The target was the TY-Chap C-terminal domain-containing protein from Actinomycetes.

Target sequence: MTLRRDQIEWACADSTALIELVGFGMDEVVELRELAEHEWDRGNAEIAQHLEQEASAWGHTVRLLRAALAAAGIEEHTGRHRRAS

Starting antibody Fv, with heavy (H:) and light (L:) chains each numbered sequentially: VH: DVQLQESGPSLVKPSQTLSLTCSVTGDSISIGFWSWIRKFPGNRLEYMGYVNFDGLTRYNPSLKSRISITRDTSKNQYYLDLNSVTTEDTATYYCANTGKGYWGQGTLVTVSA VL: DIVLTQSPATLSVTPGNSVSLSCRASQSIGSALHWYQQKSHESPRLLIKAATERMSGIPSRFSGSGSGTDFTLSINSVETEDFGMYFCQQFSQMPYTFGGGTKLEIK

Folding the sequences together gives this model.
Amino acid sequence: MTLRRDQIEWACADSTALIELVGFGMDEVVELRELAEHEWDRGNAEIAQHLEQEASAWGHTVRLLRAALAAAGIEEHTGRHRRAS
Amino acid sequence: DVQLQESGPSLVKPSQTLSLTCSVTGDSISIGFWSWIRKFPGNRLEYMGYVNFDGLTRYNPSLKSRISITRDTSKNQYYLDLNSVTTEDTATYYCANTGKGYWGQGTLVTVSA
Amino acid sequence: DIVLTQSPATLSVTPGNSVSLSCRASQSIGSALHWYQQKSHESPRLLIKAATERMSGIPSRFSGSGSGTDFTLSINSVETEDFGMYFCQQFSQMPYTFGGGTKLEIK
């Protein structure tokens, strides 16, 4: 899953936005893995593999967002002064 | 200034669909997460679900079979449909972007025969 | 579902005194917690986002602390306009949930 530039800019400007995106991505990973397990149990291997690939892509996106969250959280504890003129 | 305003009927009969509109001015619903939240008599708040920046939705599992949240970015509006309502759905309904602190004023919807 | 337990349910205080309101999560939510004030017949007002970040326009007597499972909203020198309901909300995972609220009232 690829985020648009305006979505990236929104997320990088606000730790709440990053937290919301991480939560969304983790929910996607969980849901897709559950669907894949269901399709494996039904013998639908091609569908199950596609769902696992989508879950893995979301997992990768979440890792990137968590790295951005860690950087934003560090900036929020020390960087709250960035608005001072 | 950002403003969220709920609109729709204040009285709905049991078994009907509750339909509400949130009109947003001053900010774009194409960015972020846009929510419906309700407050029952007795001050209990329930998060109903959201539609996000890509039009994707996620719903409270307690409502998943009955709830639909949609949007129209050209009108900068998003919508709640709650099917098969009962008197237990009587609540004040809010639209909100909780991460930015935006809340509508709320609309009381009473479900009664 | 992540349960948020707010305590006390009611907190009676004389204006000028300081108070702390508690929100405890049934599992870790990191910093994914909002604090709201809601007065009668009004919409919730976001006071503190992401556990510690005071919103613009919120008086400095309000502060938030905590992470993981234990969160505190502190009000230093309570004023008469501060009486009302206070809710916490987690946004770590769906369904997002609210605490049952703390009513802050005049002693």

All structures and effects on binding reported here were computed rather than measured.

## Mutant 1: H:Y50E/H:F53L

In the starting design, the first baseline, H:Tyr50 packed against target Phe24, and H:Phe53 against target Leu3, Gln7, Trp10 and Leu21. With H:Y50E/H:F53L, predicted binding fell sharply. The mutant could not be placed reliably on the target. A charge beside Phe24 and the loss of a ring at position 53 may each have disrupted a largely nonpolar interface.

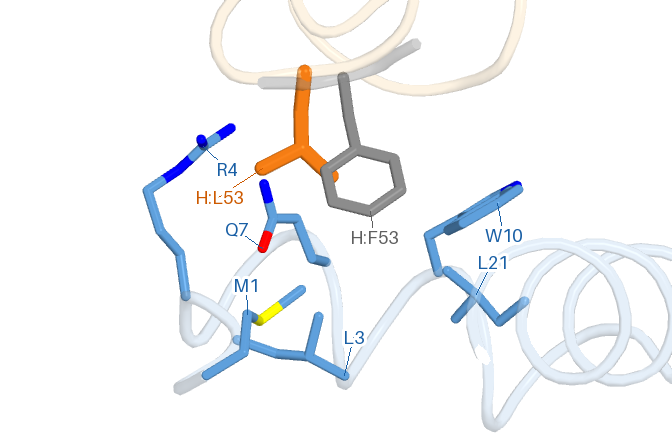
H:F53L is overlaid on the baseline pose near target Leu3, Gln7, Trp10 and Leu21, with the old side chain gray, the new one orange and target residues blue. Here and below, any dashes link polar atoms that lie close in one sampled model; the text counts only contacts that most of the models share.

## Mutant 2: H:N52I

H:Asn52, in CDR-H2, only grazed target Phe24. The H:N52I mutant's predicted affinity was far higher than the baseline's. The pose shifted: H:Ile52 and H:Arg58 now packed against Phe24, while H:Phe33 no longer did. A branched hydrocarbon probably suited the aromatic ring better than a polar amide had. This mutant became the baseline.

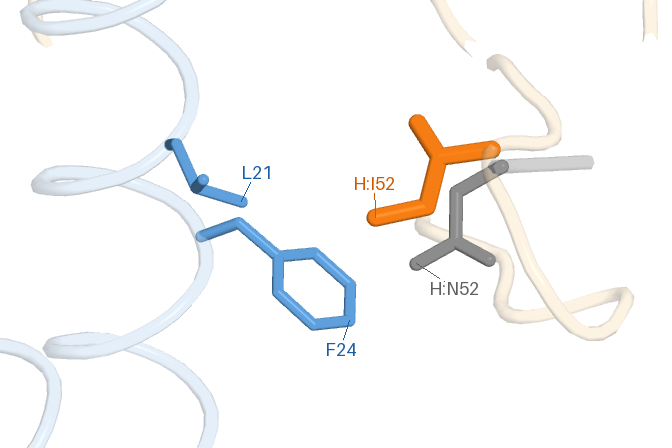
H:N52I is shown with target Leu21 and Phe24.

## Mutant 3: L:A50Y

L:Ala50, in CDR-L2, made marginal contact with target Ser15 and Thr16. The predicted effect of L:A50Y was weaker binding. The tyrosine packed against target Ile19 and Ile74 and hydrogen-bonded to the Glu75 backbone. L:Tyr96 gained a hydrogen bond to target Glu20, but L:Glu53 lost one to Ser15. These contacts did not readily explain the decline, and the change was dropped.

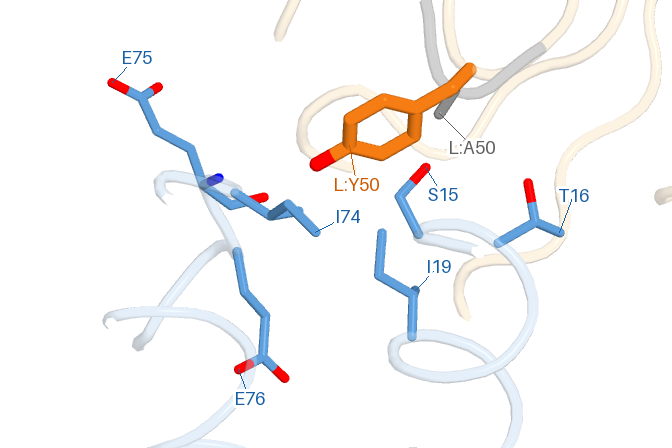
L:A50Y is shown with target Ser15, Thr16, Ile19, Ile74 and Glu75.

## Mutant 4: L:G30F/L:Y96M

L:Gly30 lay at the edge of target Glu75, Glu76 and His77, and L:Tyr96 lightly touched target Glu20. For L:G30F/L:Y96M, computed binding went down. In a shifted pose, L:Phe30 only brushed Glu76 and L:Met96 had no lasting contact, although H:Phe33 regained target Phe24. Neither nonpolar replacement appeared to find a useful partner near these acidic residues, and neither was kept.

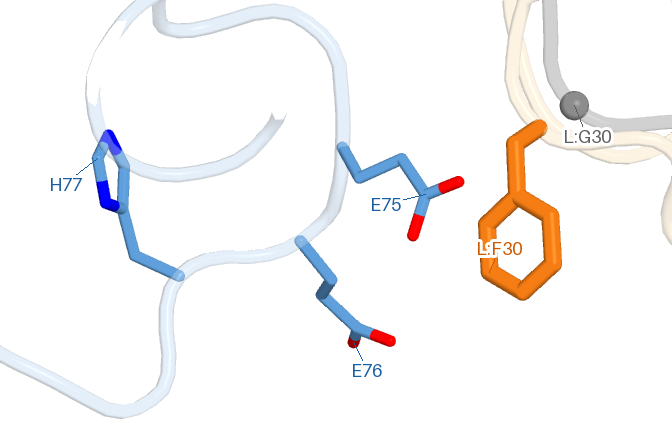
L:G30F is shown with target Glu75, Glu76 and His77.

## Mutant 5: H:F53S

In the baseline, H:Phe53 lay against target Met1, Leu3, Gln7, Trp10 and Leu21. The modelled affinity of H:F53S was much lower. Serine retained only a faint contact with Gln7, presumably being too small and polar to fill this hydrophobic site. Phenylalanine was retained.

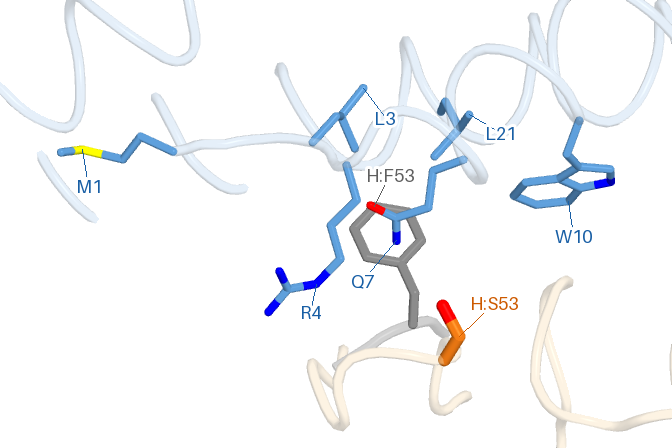
H:F53S is shown with target Met1, Leu3, Gln7, Trp10 and Leu21.

## Mutant 6: H:F33Y/H:Y50L

H:Phe33, in CDR-H1, packed against target Trp10, Glu20 and Leu21, while H:Tyr50 met target Phe24. Under H:F33Y/H:Y50L, binding was predicted to drop steeply. No dependable pose emerged. The added hydroxyl may have been hard to bury, or leucine may have replaced the flat ring at position 50 poorly. The baseline stood.

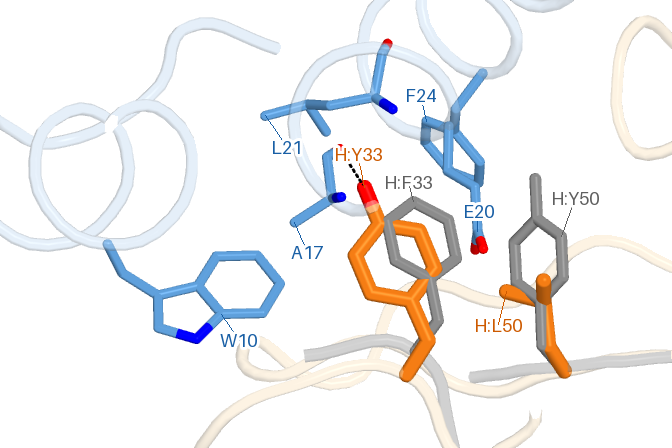
H:F33Y and H:Y50L are shown with target Trp10, Glu20, Leu21 and Phe24.

## Mutant 7: H:R58P/L:A50V

H:Arg58 packed against target Phe24 and Asp27 and formed salt bridges with Glu28 and Glu31; L:Ala50 skimmed target Ser15 and Thr16. With H:R58P/L:A50V, expected binding decreased greatly. H:Pro58 kept only Phe24, L:Val50 packed against Ser15 and Thr16, and H:Phe53 lost target Met1. Proline offers no hydrogen-bond donor to the acidic patch and may have strained the backbone, though valine could also have contributed. Both changes were discarded.

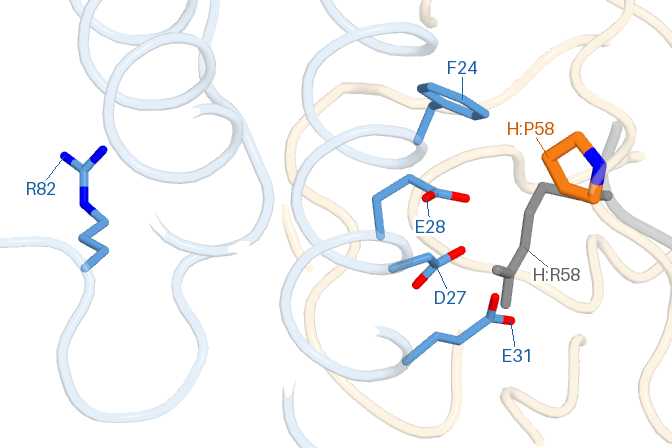
H:R58P is shown with target Phe24, Asp27, Glu28 and Glu31.

## Mutant 8: H:F33R/H:D54E

H:Phe33 rested on target Trp10, Glu20 and Leu21, and H:Asp54 formed a salt bridge with target Arg4. The H:F33R/H:D54E mutant had a far lower predicted affinity than the baseline. Its position on the target was uncertain. Since H:D54E preserved charge, the likelier cause was a charged arginine beside Trp10 and Leu21, despite the nearby Glu20. The baseline was unchanged.

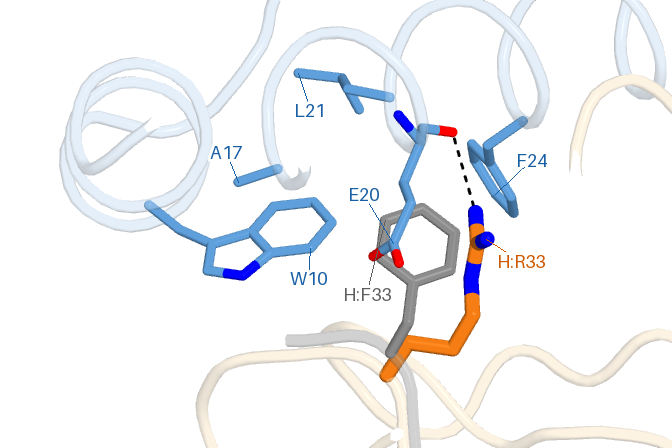
H:F33R is shown with target Trp10, Glu20 and Leu21.

## Mutant 9: H:I31M/H:D54E

H:Ile31 packed against target Gln7 and Trp10, and H:Asp54 paired with target Arg4. The computed effect of H:I31M/H:D54E was stronger binding. H:Met31 extended the packing to target Asp6. H:Glu54 kept the salt bridge, packed against target Met1 and hydrogen-bonded to Gln7, while L:Ser28 gained contact with target His77. Longer side chains of similar chemistry probably reached more surface, although their separate contributions were unresolved. Both changes entered the baseline.

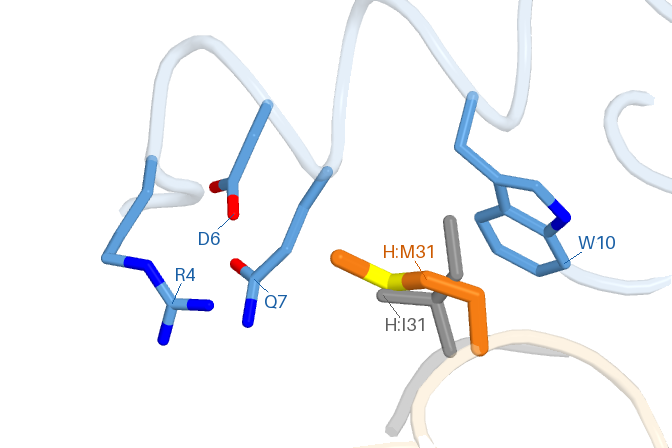
H:I31M is shown with target Arg4, Asp6, Gln7 and Trp10.

## Mutant 10: H:T57A/L:Y96G

H:Thr57 and L:Tyr96 made only slight contact with target Phe24 and Glu20, respectively. For H:T57A/L:Y96G, predicted binding declined sharply. Neither new residue touched the target consistently; L:Ser28 lost target His77, and H:Phe33 regained Phe24. These modest differences hardly explained so large an effect. Glycine may have left a cavity where the heavy and light chains meet, or loosened CDR-L3. Neither change was kept.

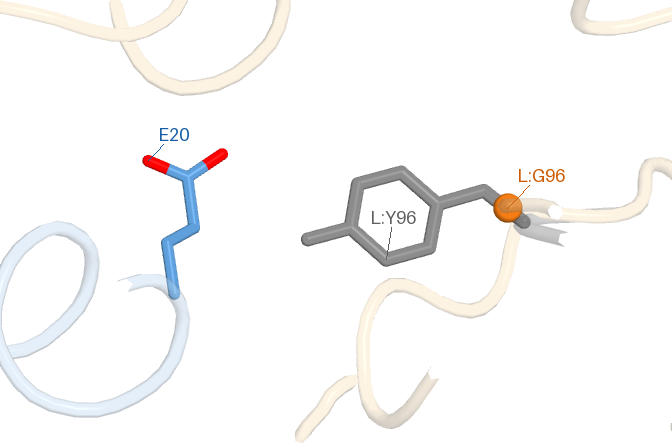
L:Y96G is shown with target Glu20.

## Mutant 11: H:G32K/H:F53N

H:Gly32 grazed target Trp10, and H:Phe53 covered target Met1, Leu3, Gln7, Trp10 and Leu21. Modelled affinity was much lower for H:G32K/H:F53N. H:Lys32 packed against Trp10, but H:Asn53 held only Gln7. As with serine, a small polar residue at position 53 gave up the hydrophobic contacts, which may have sufficed to cause the decline. The lysine's own effect was unknown, and the baseline stood.

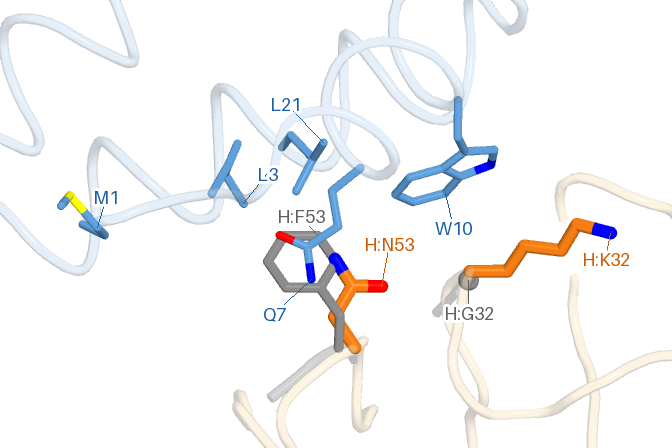
H:G32K and H:F53N are shown with target Met1, Leu3, Gln7, Trp10 and Leu21.

## Mutant 12: H:L56W/H:R58N

H:Leu56 packed against target Phe24 and Trp58. H:Arg58 contacted target Phe24 and Asp27, with salt bridges to Glu28 and Glu31. Binding was predicted to rise with H:L56W/H:R58N. H:Trp56 kept the leucine's partners and added target Leu3. H:Asn58 replaced the arginine's interactions with a hydrogen bond to Asp27, and L:Tyr96 gained one to target Glu20. The broad indole may have offset the lost salt bridges, which often contribute little when exposed to water. Neither change was tested alone, and the pair joined the baseline.

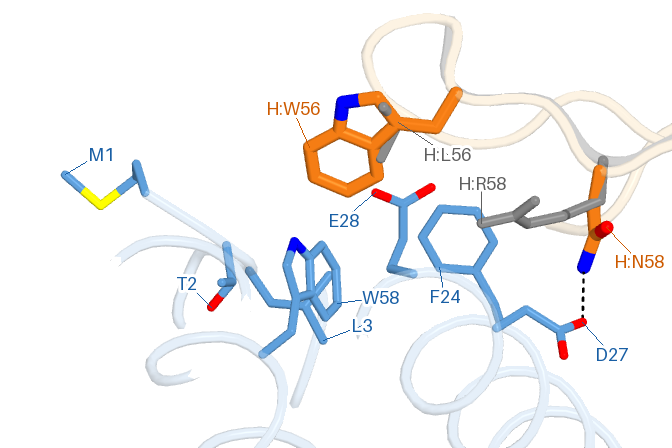
H:L56W and H:R58N are shown with target Leu3, Phe24, Asp27, Glu28 and Trp58.

## Mutant 13: L:Y96D

L:Tyr96 now both packed against target Glu20 and hydrogen-bonded to it. With L:Y96D, computed binding fell steeply. No reliable complex was obtained. Aspartate removed the ring and its hydroxyl and probably brought a repelling charge near Glu20. Tyrosine was retained.

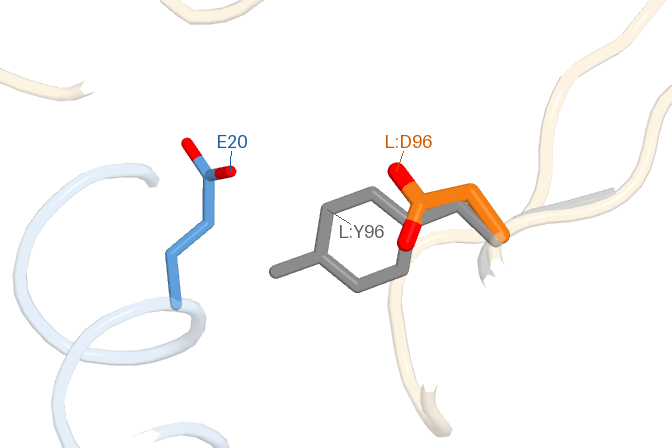
L:Y96D is overlaid on the baseline pose beside target Glu20.

## Mutant 14: H:F33N

H:Phe33 still lay against target Trp10, Glu20 and Leu21. The H:F33N mutant's expected affinity was far below the baseline's. The antibody adopted a different pose, with H:Asn33 against target Val30. This lone change suggested that the phenyl ring anchored the original binding mode, consistent with the earlier mutants at this position. It was not carried forward.

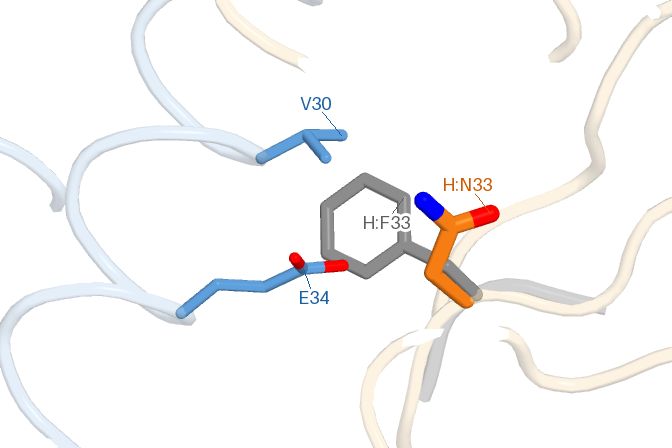
H:F33N is shown with target Val30 and Glu34, with the baseline binder overlaid on the mutant's pose.

## Mutant 15: L:F91L/L:Y96R

In CDR-L3, L:Phe91 packed against target Thr16, Ile19 and Glu20, and L:Tyr96 packed against and hydrogen-bonded to Glu20. The predicted effect of L:F91L/L:Y96R was much weaker binding. L:Leu91 kept only Glu20, L:Arg96 formed a salt bridge with it, and H:Phe33 regained target Phe24. Charge pairing apparently could not compensate for removing both rings, and the baseline stood.

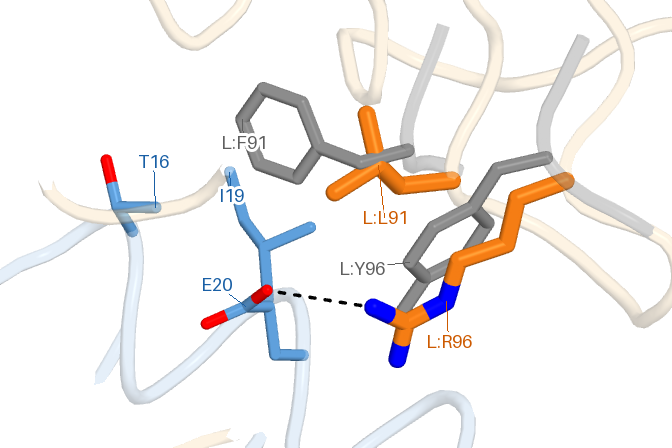
L:F91L and L:Y96R are shown with target Thr16, Ile19 and Glu20.

## Final design and target preferences

Mutant 12 was the best design overall, carrying H:I31M/H:N52I/H:D54E/H:L56W/H:R58N. Its interface was modelled with confidence, and its predicted binding was far stronger than that of the starting design.

Final sequence: VH: DVQLQESGPSLVKPSQTLSLTCSVTGDSISMGFWSWIRKFPGNRLEYMGYVIFEGWTNYNPSLKSRISITRDTSKNQYYLDLNSVTTEDTATYYCANTGKGYWGQGTLVTVSA VL: DIVLTQSPATLSVTPGNSVSLSCRASQSIGSALHWYQQKSHESPRLLIKAATERMSGIPSRFSGSGSGTDFTLSINSVETEDFGMYFCQQFSQMPYTFGGGTKLEIK

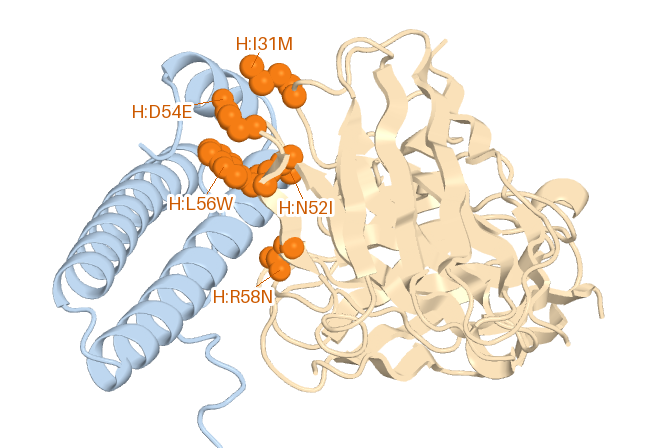
The final complex is shown with the target pale blue, the binder pale orange and the side chains that differ from the start as orange spheres.

The predictions favored aromatic and hydrophobic coverage of target Leu3, Trp10, Leu21, Phe24 and Trp58. H:Phe33 and H:Phe53 appeared to be the anchors, with the nonpolar H:Ile52 and aromatic H:Tyr50 against Phe24. Long or broad side chains, H:Met31 and H:Trp56, extended this surface, each as part of a favored pair of changes.

Around it, the favored design placed an acid, H:Glu54, at target Arg4 and a hydrogen-bonding amide, H:Asn58, at target Asp27; salt bridges to Glu28 and Glu31 proved dispensable in that model. L:Lys49 paired with target Asp14, though this position was never varied. L:Phe91 covered target Thr16, Ile19 and Glu20, and L:Tyr96 supplied a ring and a hydroxyl for Glu20.

The predictions argued against small polar residues at H:33 or H:53 and against tyrosine at L:50. Every mutant that replaced H:Tyr50, L:Phe91 or L:Tyr96, or put proline at H:58, was also disfavored, although only L:Y96D among these was tested alone. Overall, they favored keeping the interface rings and extending the packing around them over exchanging those rings for charged groups.